# Side-chain swaps in a minibinder for integration host factor subunit beta

The target is integration host factor subunit beta from Ignavibacteriota: MRISSEPSYVKKNVCETSNSKSIYRDQQRETDATDDTESVAQRFDVLQLCSLMTKSDVIDRVAEGTGLTKLETEAVINGFLKTIVDALAESDSIELRGFGTFRVKERAPRTGRNPKTGKIVEIDVQYVPHFKMSREVRKHIDEMIKTLNKE

The starting design is an 87-residue helical minibinder: GPTYEDIARMSERILDRVFAMKGVISPGERAHFERLLSRLKEAARNGDRRGIEMSLEWMLFLLAMNKDLSKEKEELLEVFKKFRRIQ

Predicted structure:
């Protein structure tokens, strides 16, 4: 018995990158057409629709996995994100043991050149947020990708 | 080859060893593993392939975050591979 389903090739577009991201890791997940030849700007839009998981998608998955409502889940996720932002704005680091560390890196003041006018400009100190995922989770991700690609 | 219930039993044996280790996981982590194991057993009894997959992937993630459980993570990964071959 075959289950009738809608064509999935419209909803499972390929991510396009320099290293064969036009080819999915999993043949079952690349049943959509990959023949998009639009402009770079239009390809950005298509890639975003095909392979991008949004904040809303994250909320949906977390709500499903926890049994919380979407409203409760969104509040928790927003609280988590705000806590990270506030801590970094105070130059604190956030270590999530086993997962990774958020920190702020300082870029010293420097001079540069306006490429259109050639004028020398001063670029003030910059504080750049940075996240470094733990080695254990990086290894896990690599293992899972390899395991799932054996389908 | 293994049945879904075999997958659940293999996974339970691995987690039982984790639960026997003192000071390796927190009470909250233990509760999470216990909930996942309960869901895995129910999914296996019901033939719920998606439920089995989700439970195993959660367990693998939780084990991966703990250096003291790398052996158990490797063992569960082999169980997961066996599960994936059940068609």
């Amino acid at each position: 018995m075959r289950i009738s389903s809608e064509p999935s090739y419209v909803k499972k577009n390929v991510c396009e990158t320099s290293n064969s991201k036009s080819i999915y890791r999993d043949q079952q997940r690349e049943t959509d057409a990959t023949d998009d030849t639009e402009s770079v700007a239009q390809r950005f839009d298509v890639l975003q629709l095909c392979s991008l998981m949004t904040k809303s998608d994250v909320i949906d998955r977390v709500a499903e996995g926890t049994g919380l409502t979407k409203l409760e889940t969104e509040a928790v996720i927003n609280g988590f994100l705000k806590t990270i932002v506030d801590a970094l704005a105070e130059s604190d680091s956030i270590e999530l043991r086993g997962f990774g560390t958020f920190r702020v890196k300082e870029r010293a003041p420097r001079t540069g050149r306006n490429p259109k006018t050639g004028k020398i400009v001063e670029i003030d100190v910059q504080y750049v947020p940075h996240f470094k995922m733990s080695r254990e989770v990086r290894k896990h991700i690599d293992e899972m990708i390899k395991t799932l690609n054996k389908e | 080859g293994p049945t879904y219930e075999d997958i659940a039993r293999m996974s339970e044996r691995i987690l039982d060893r984790v639960f026997a280790m003192k000071g390796v996981i927190s009470p909250g982590e233990r509760a999470h593993f216990e909930r996942l194991l309960s869901r895995l057993k129910e999914a296996a009894r019901n033939g719920d392939r998606r439920g089995i997959e989700m439970s195993l992937e959660w367990m693998l993630f939780l084990l991966a975050m703990n250096k003291d459980l790398s052996k158990e993570k490797e063992e569960l990964l082999e169980v997961f591979k066996k599960f994936r071959r059940i068609q």

At the outset, binder helices 3 and 4 lie against the target helix that includes Glu136, His140, Glu143, Met144, Thr147 and Leu148, and also reach target loop residues Gly98 and Glu151. All structures and outcomes here come from computation, not measurement.

Every swap is in the binder. Each variant is built on and compared with the current lead, initially the starting design.

## p.Met65Phe

Met65, in helix 3, rests against target Gly98. Say we introduce p.Met65Phe: is the prediction a gain, a loss or no real change in binding?

Result: A large predicted loss. No reliable bound arrangement emerges. A rigid ring may not fit where flexible methionine lies close to the target's backbone.

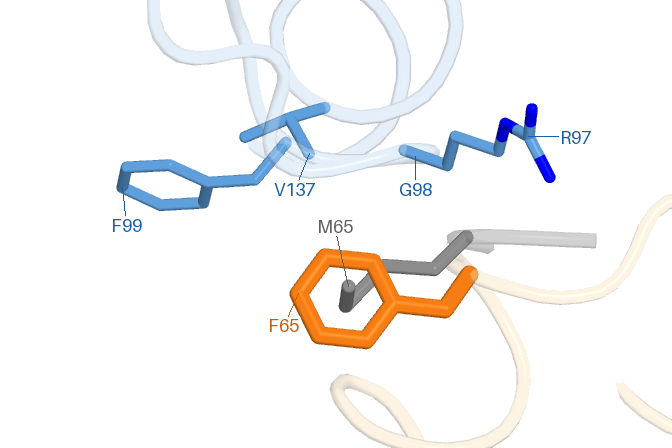
Close-up of p.Met65Phe near Gly98 and Phe99, with the old side chain gray, the new one orange and target residues blue. Throughout, dashed lines are the polar contacts of just the one model drawn; the discussion ignores those that don't recur across predictions.

## p.Met54Phe + p.Ser55Tyr

Neither helix 3 residue has a consistent target contact. How would you characterise the predicted effect of p.Met54Phe + p.Ser55Tyr?

Result: Favourable: predicted binding improves, and this becomes the current lead. The binder shifts onto a further patch of target. Phe54 meets target Tyr9, Glu64 and Gly65, while Tyr55 lies against Tyr9 and hydrogen-bonds to Glu64. Binder His32, Arg35 and Asp48 also engage, with target Gly65, Thr66 and Tyr9 respectively. The broad rings probably help seat this patch, though their separate shares are unclear.

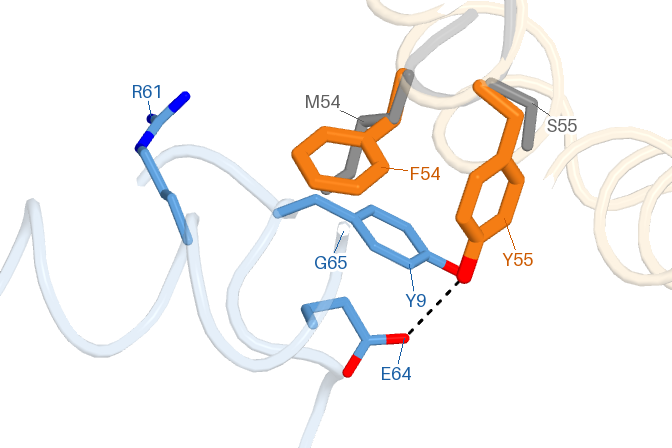
p.Met54Phe + p.Ser55Tyr near target Tyr9, Glu64 and Gly65, with the old binder laid onto the new pose.

## p.Arg35Lys + p.Phe61Met + p.Lys67Ala

Arg35 (helix 2) hydrogen-bonds to target Glu64's backbone and touches Thr66 and Gly67. Phe61 (helix 3) meets target Phe99, and loop residue Lys67 salt-bridges to target Glu136. Is p.Arg35Lys + p.Phe61Met + p.Lys67Ala predicted to damage binding?

Result: It isn't; predicted binding is stable, and the current lead stays. Lys35 bonds to target Thr66's backbone, Met61 touches Phe99 and Val137, and Ala67 loses contact. The lost salt bridge seems dispensable, although a new one between binder Arg84 and target Glu151 could compensate.

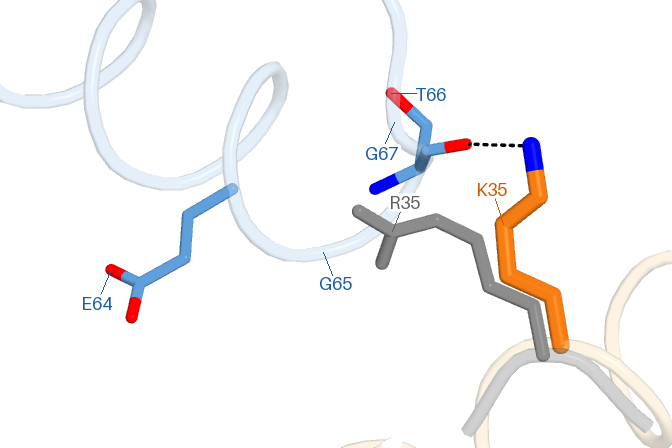
p.Arg35Lys beside target Glu64, Thr66 and Gly67.

## p.Phe80Lys + p.Lys81Glu

In helix 4, Phe80 covers target Met144, Thr147 and Leu148, while Lys81 grazes Thr147. Say we make p.Phe80Lys + p.Lys81Glu: gain, loss or no real change?

Result: A large predicted loss, with no dependable docking. Putting a charge on this mostly nonpolar surface is the likely cost, but the charge reversal at position 81 may contribute.

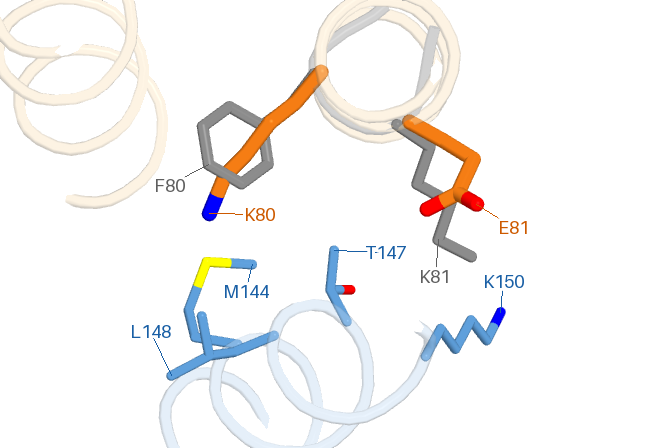
p.Phe80Lys + p.Lys81Glu beside target Met144, Thr147 and Leu148.

## p.Phe61Glu

Phe61 sits against target Phe99. What effect is expected from p.Phe61Glu?

Result: Strongly unfavourable: predicted binding suffers, and the model cannot place the binder confidently. A carboxylate beside that nonpolar ring would probably give up water without finding a charged partner.

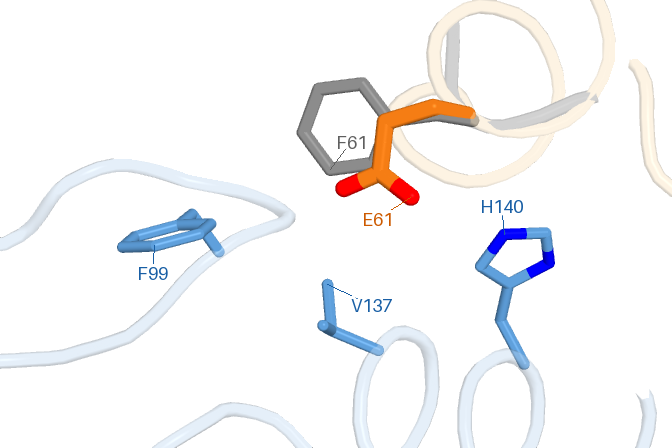
p.Phe61Glu near target Phe99, Val137 and His140, with the variant laid onto the earlier design's pose.

## p.Phe54Ser

Phe54 touches target Tyr9, Glu64 and Gly65. Does p.Phe54Ser damage binding in the model?

Result: It does; predicted binding suffers. Ser54 holds no lasting contact, the binder shifts, and its His32, Arg35 and Asp48 lose interactions. Since Tyr55 is still present, the ring at position 54 appears to matter in its own right.

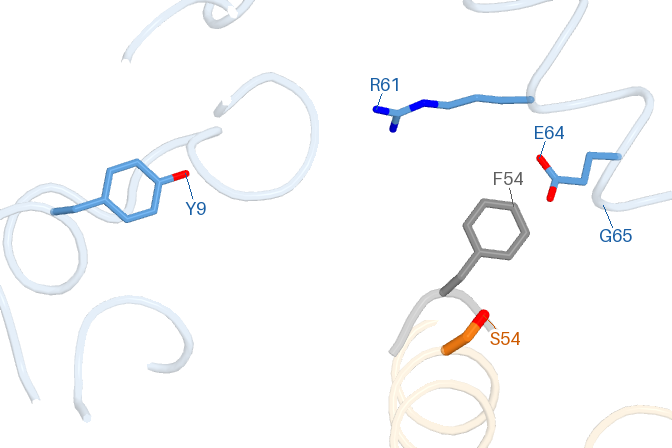
p.Phe54Ser near target Tyr9, Glu64 and Gly65.

## p.Arg35Phe

Arg35 bonds to target Glu64's backbone and lies along Thr66 and Gly67. Say we substitute p.Arg35Phe: gain, loss or no real change?

Result: A predicted gain, making this the current lead. Phe35 spreads over target Gly65, Thr66 and Gly67. Binder His32 now touches Thr66, and binder Arg39 salt-bridges to Glu64. Glycines leave the backbone exposed, which plausibly suits a flat ring enough to outweigh the lost hydrogen bond.

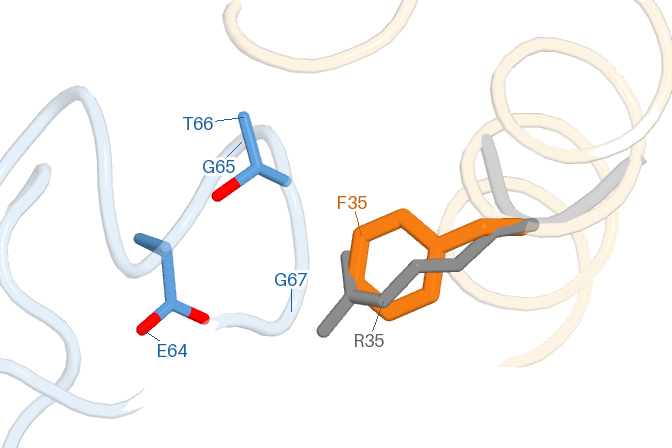
p.Arg35Phe beside target Gly65, Thr66 and Gly67.

## p.Phe35Val

Phe35 covers target Gly65, Thr66 and Gly67. How would you characterise the effect of p.Phe35Val?

Result: Unfavourable: predicted binding suffers. Val35 only brushes target Thr66, and a new contact between binder Leu36 and target Gly65 does not make up for it. Being nonpolar seems insufficient without reach and breadth.

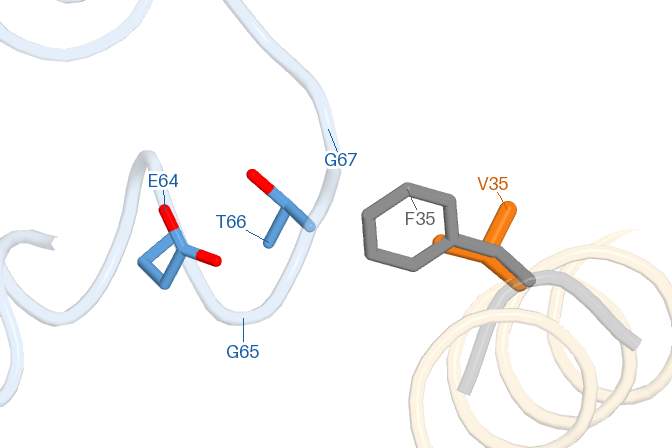
p.Phe35Val beside target Gly65, Thr66 and Gly67.

## p.Arg84Val

Arg84, late in helix 4, touches target Leu148 and hydrogen-bonds to its backbone. Is p.Arg84Val expected to damage binding?

Result: It isn't; predicted binding is stable, and the current lead stays. Val84 meets target Glu151, and binder Leu77 settles against target Glu143. The hydrogen bond, at the interface's edge, probably contributes little.

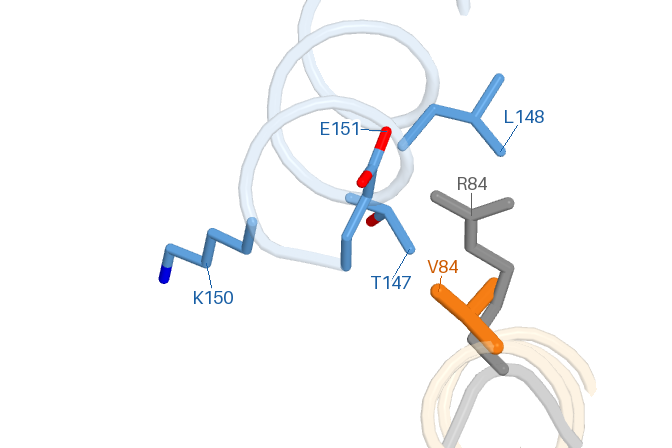
p.Arg84Val near target Leu148 and Glu151.

## p.Lys73Arg

Lys73, in helix 4, hydrogen-bonds to target His140 and salt-bridges to Glu143. Say we introduce p.Lys73Arg: gain, loss or no real change?

Result: No real predicted change, so the swap is not kept. Arg73 preserves both interactions and also leans on His140. Either long, positive side chain apparently serves.

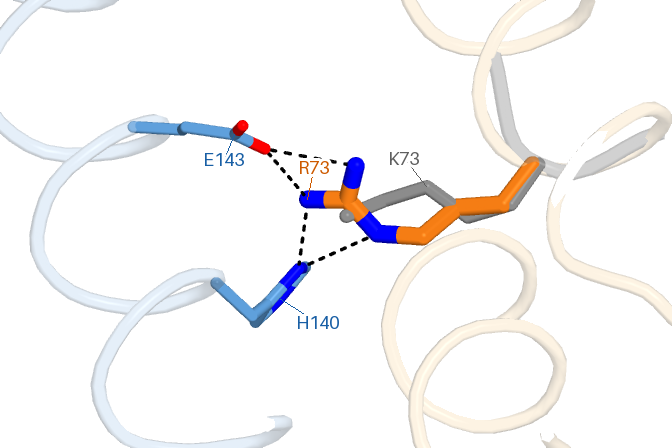
p.Lys73Arg beside target His140 and Glu143.

## p.Arg50Lys + p.Trp58Thr

In helix 3, Arg50 touches target Tyr9 and Trp58 rests on target Gly65. What is the expected effect of p.Arg50Lys + p.Trp58Thr?

Result: Strongly unfavourable: predicted binding suffers. Neither replacement keeps a stable contact, and binder Asp48 and Phe54 release target Tyr9, despite new contacts elsewhere. Losing tryptophan's broad ring is a plausible cause, but neither swap is tested alone.

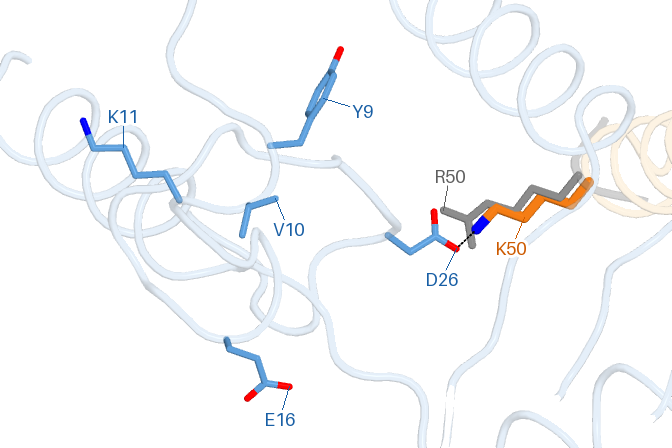
p.Arg50Lys near target Tyr9, Val10 and Lys11.

## p.Arg84Lys

Arg84 lies against target Leu148 and bonds to its backbone. Does p.Arg84Lys harm modelled binding?

Result: It doesn't; predicted binding holds, and the current lead stays. Lys84 forms a salt bridge with target Glu151. Like the valine result, this suggests a tolerant position, where an exposed ion pair adds little.

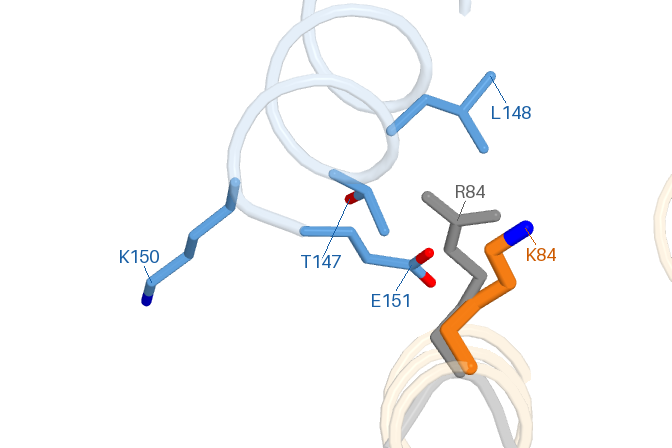
p.Arg84Lys near target Leu148 and Glu151.

## p.Phe35Leu + p.Arg39Trp + p.Tyr55Ala

Phe35 covers target Gly65 to Gly67, Arg39 (helix 2) pairs with target Glu64, and Tyr55 engages target Tyr9 and Glu64. Say we combine p.Phe35Leu + p.Arg39Trp + p.Tyr55Ala: gain, loss or no real change?

Result: A large predicted loss. Leu35 skims target Thr66, Trp39 reaches target Arg2, Ile3 and Gly65, and Ala55 disengages. Binder Asp48 also loses target Tyr9. Removing both the rings and the bonds to Glu64 likely undermines this patch, though blame cannot be apportioned.

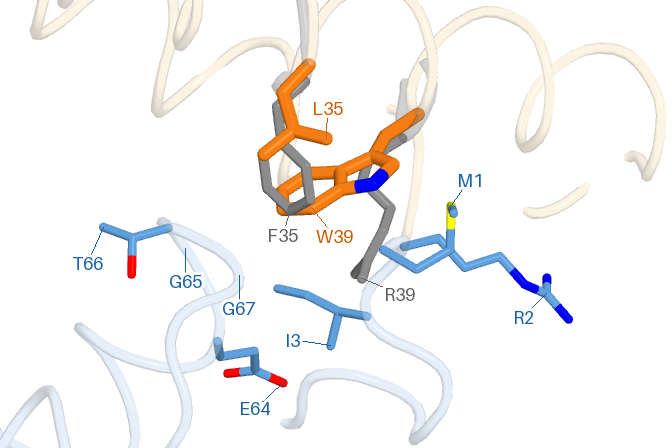
p.Arg39Trp + p.Phe35Leu near target Arg2, Ile3 and Glu64 to Gly67.

## p.Leu60Val + p.Leu77Gln

Leu60 (helix 3) rests on target Met144, while Leu77 (helix 4) lightly touches target Glu143, Met144 and Thr147. How would you characterise p.Leu60Val + p.Leu77Gln?

Result: Strongly unfavourable for predicted binding. Val60 meets target His140 instead, and Gln77 hydrogen-bonds to Thr147. Farther off, binder Arg39 loses target Glu64 and binder Asp48 loses target Tyr9. Thinner nonpolar cover around Met144 may unsettle the whole interface.

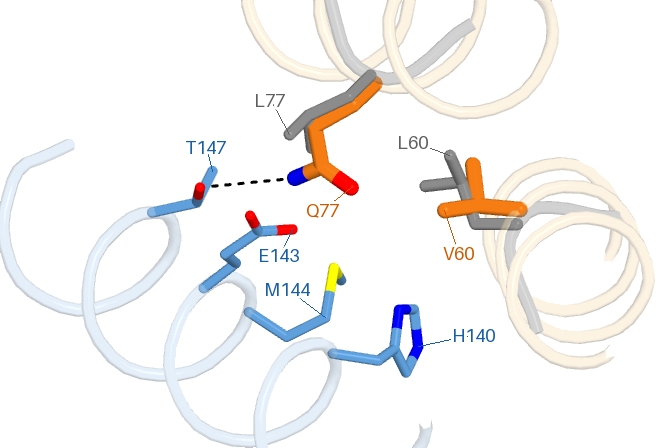
p.Leu77Gln + p.Leu60Val near target His140, Met144 and Thr147.

## p.Asp48Asn + p.Phe61His + p.Lys73Ser

Loop residue Asp48 hydrogen-bonds to target Tyr9, Phe61 touches target Phe99, and Lys73 engages target His140 and Glu143. Is p.Asp48Asn + p.Phe61His + p.Lys73Ser predicted to damage binding?

Result: It is; predicted binding suffers greatly. Asn48 and Ser73 lose their partners, and His61 just grazes target His140. Binder Arg50 and Tyr55 also stop lying against target Tyr9. Separate regions lose contacts together, so any of the swaps could be responsible.

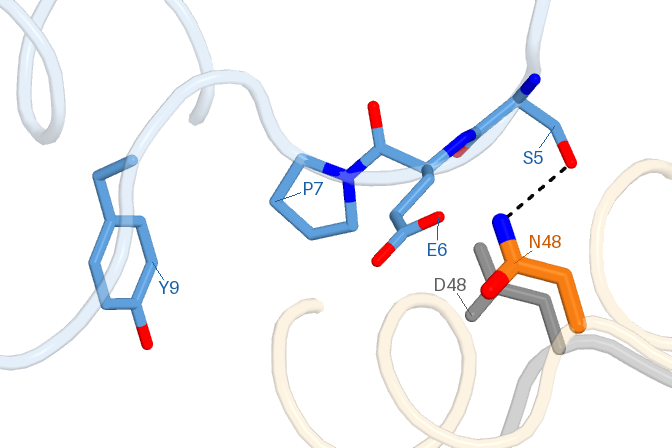
p.Asp48Asn near target Glu6, Pro7 and Tyr9.

## p.Phe54Gln + p.Lys67Arg

Phe54 touches target Tyr9, Arg61, Glu64 and Gly65, and Lys67 pairs with target Glu136. Say we make p.Phe54Gln + p.Lys67Arg: gain, loss or no real change?

Result: A predicted loss. Gln54 scarcely reaches target Glu64, and binder Asp48 and Arg50 let go of Tyr9. Arg67 keeps the salt bridge but approaches positively charged target Arg97. The earlier serine result points to the missing ring, with repulsion possibly adding to the cost.

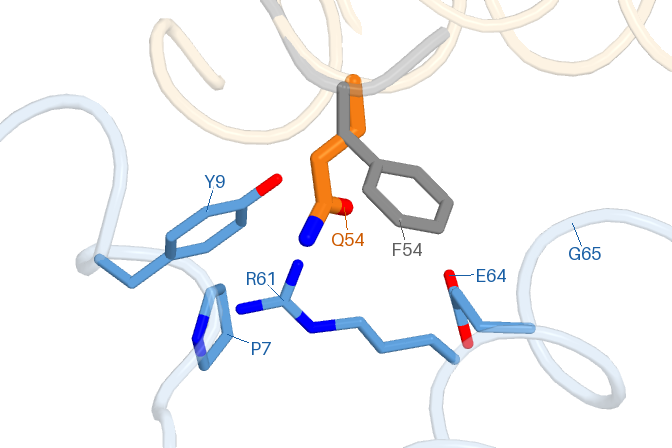
p.Phe54Gln near target Tyr9, Arg61, Glu64 and Gly65.

## p.Leu36Met + p.Lys73Glu

Leu36, in helix 2, brushes target Gly65, while Lys73 bonds to target His140 and Glu143. What effect is predicted for p.Leu36Met + p.Lys73Glu?

Result: Strongly unfavourable: predicted binding suffers, and no trustworthy complex forms. Glu73 would face target Glu143 with like charge, a likelier culprit than the conservative swap at position 36, though neither is isolated.

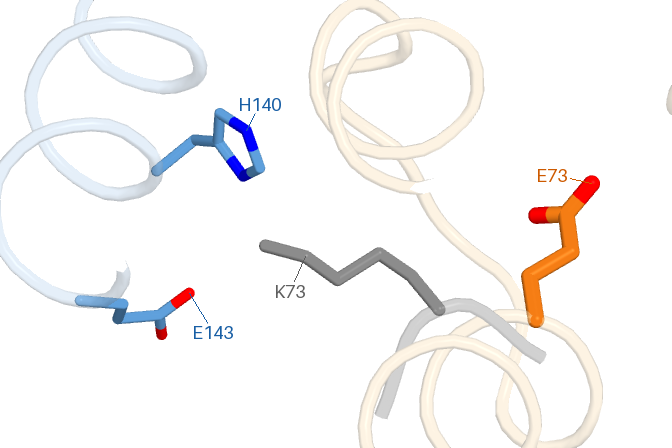
p.Lys73Glu near target His140 and Glu143, with the variant laid onto the earlier design's pose.

## p.Phe35Tyr + p.Arg50Ala + p.Phe61Leu

Phe35 covers target Gly65 to Gly67, Arg50 touches target Tyr9, and Phe61 meets target Phe99. Does p.Phe35Tyr + p.Arg50Ala + p.Phe61Leu damage modelled binding?

Result: It doesn't; predicted binding improves, and this becomes the current lead. Tyr35 keeps the ring contacts and adds hydrogen bonds to the backbone of target Glu64 and Gly67. Ala50 still touches target Tyr9, while Leu61 only skims His140. The added hydroxyl is an appealing explanation, but the gain belongs to the combination.

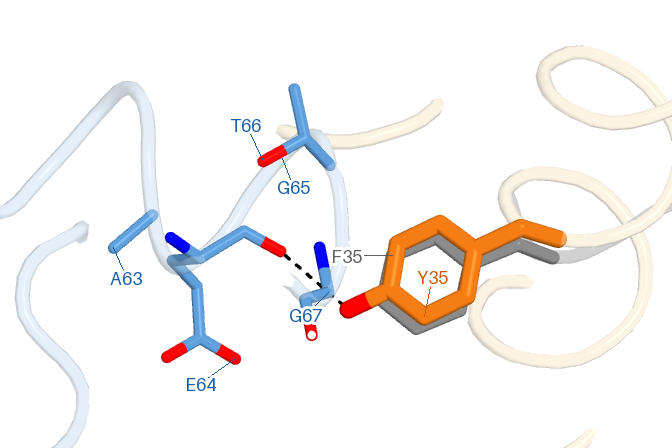
p.Phe35Tyr beside target Glu64 to Gly67.

## The resulting design

The best design overall carries p.Arg35Tyr + p.Arg50Ala + p.Met54Phe + p.Ser55Tyr + p.Phe61Leu. Its modelled interface is confident, and it is predicted to bind far better than the starting design.

Its sequence is: GPTYEDIARMSERILDRVFAMKGVISPGERAHFEYLLSRLKEAARNGDRAGIEFYLEWMLLLLAMNKDLSKEKEELLEVFKKFRRIQ

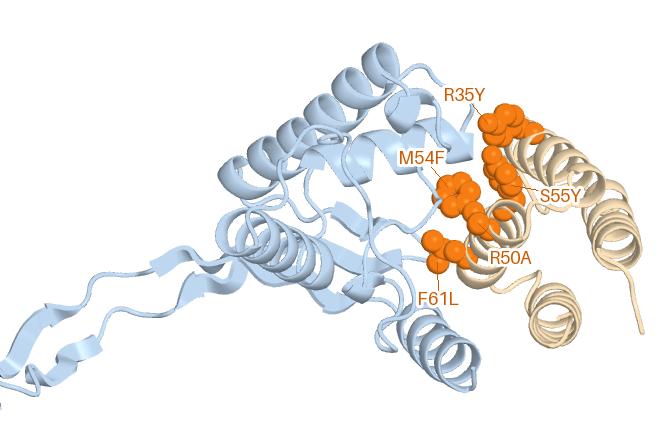
The final complex, with the target pale blue, the binder pale orange and side chains that differ from the start as orange spheres.

## What this target wants from a binder

The predictions favour broad aromatic side chains on the patch formed by target Tyr9 and Glu64 to Gly67. The clearest evidence is for Phe54 and a ring at binder position 35. Binder Tyr55 and Trp58, with polar support from His32, Arg39 and Asp48, also look worth keeping, though none is tested alone.

On the target's His140 to Leu148 face, they favour nonpolar cover from binder Leu60, Leu77 and Phe80, and lysine or arginine at position 73 opposite target Glu143. Near target Gly98 and Phe99, they favour methionine over phenylalanine at binder position 65, and a nonpolar residue at 61. Binder position 84 is tolerant, and 50 and 67 accept alanine in combination with other swaps.

The predictions argue against small side chains at binder positions 35 and 54 and against glutamate at 61. With less certainty, because those swaps come in pairs, they also discourage a charge at 80 and an acid at 73.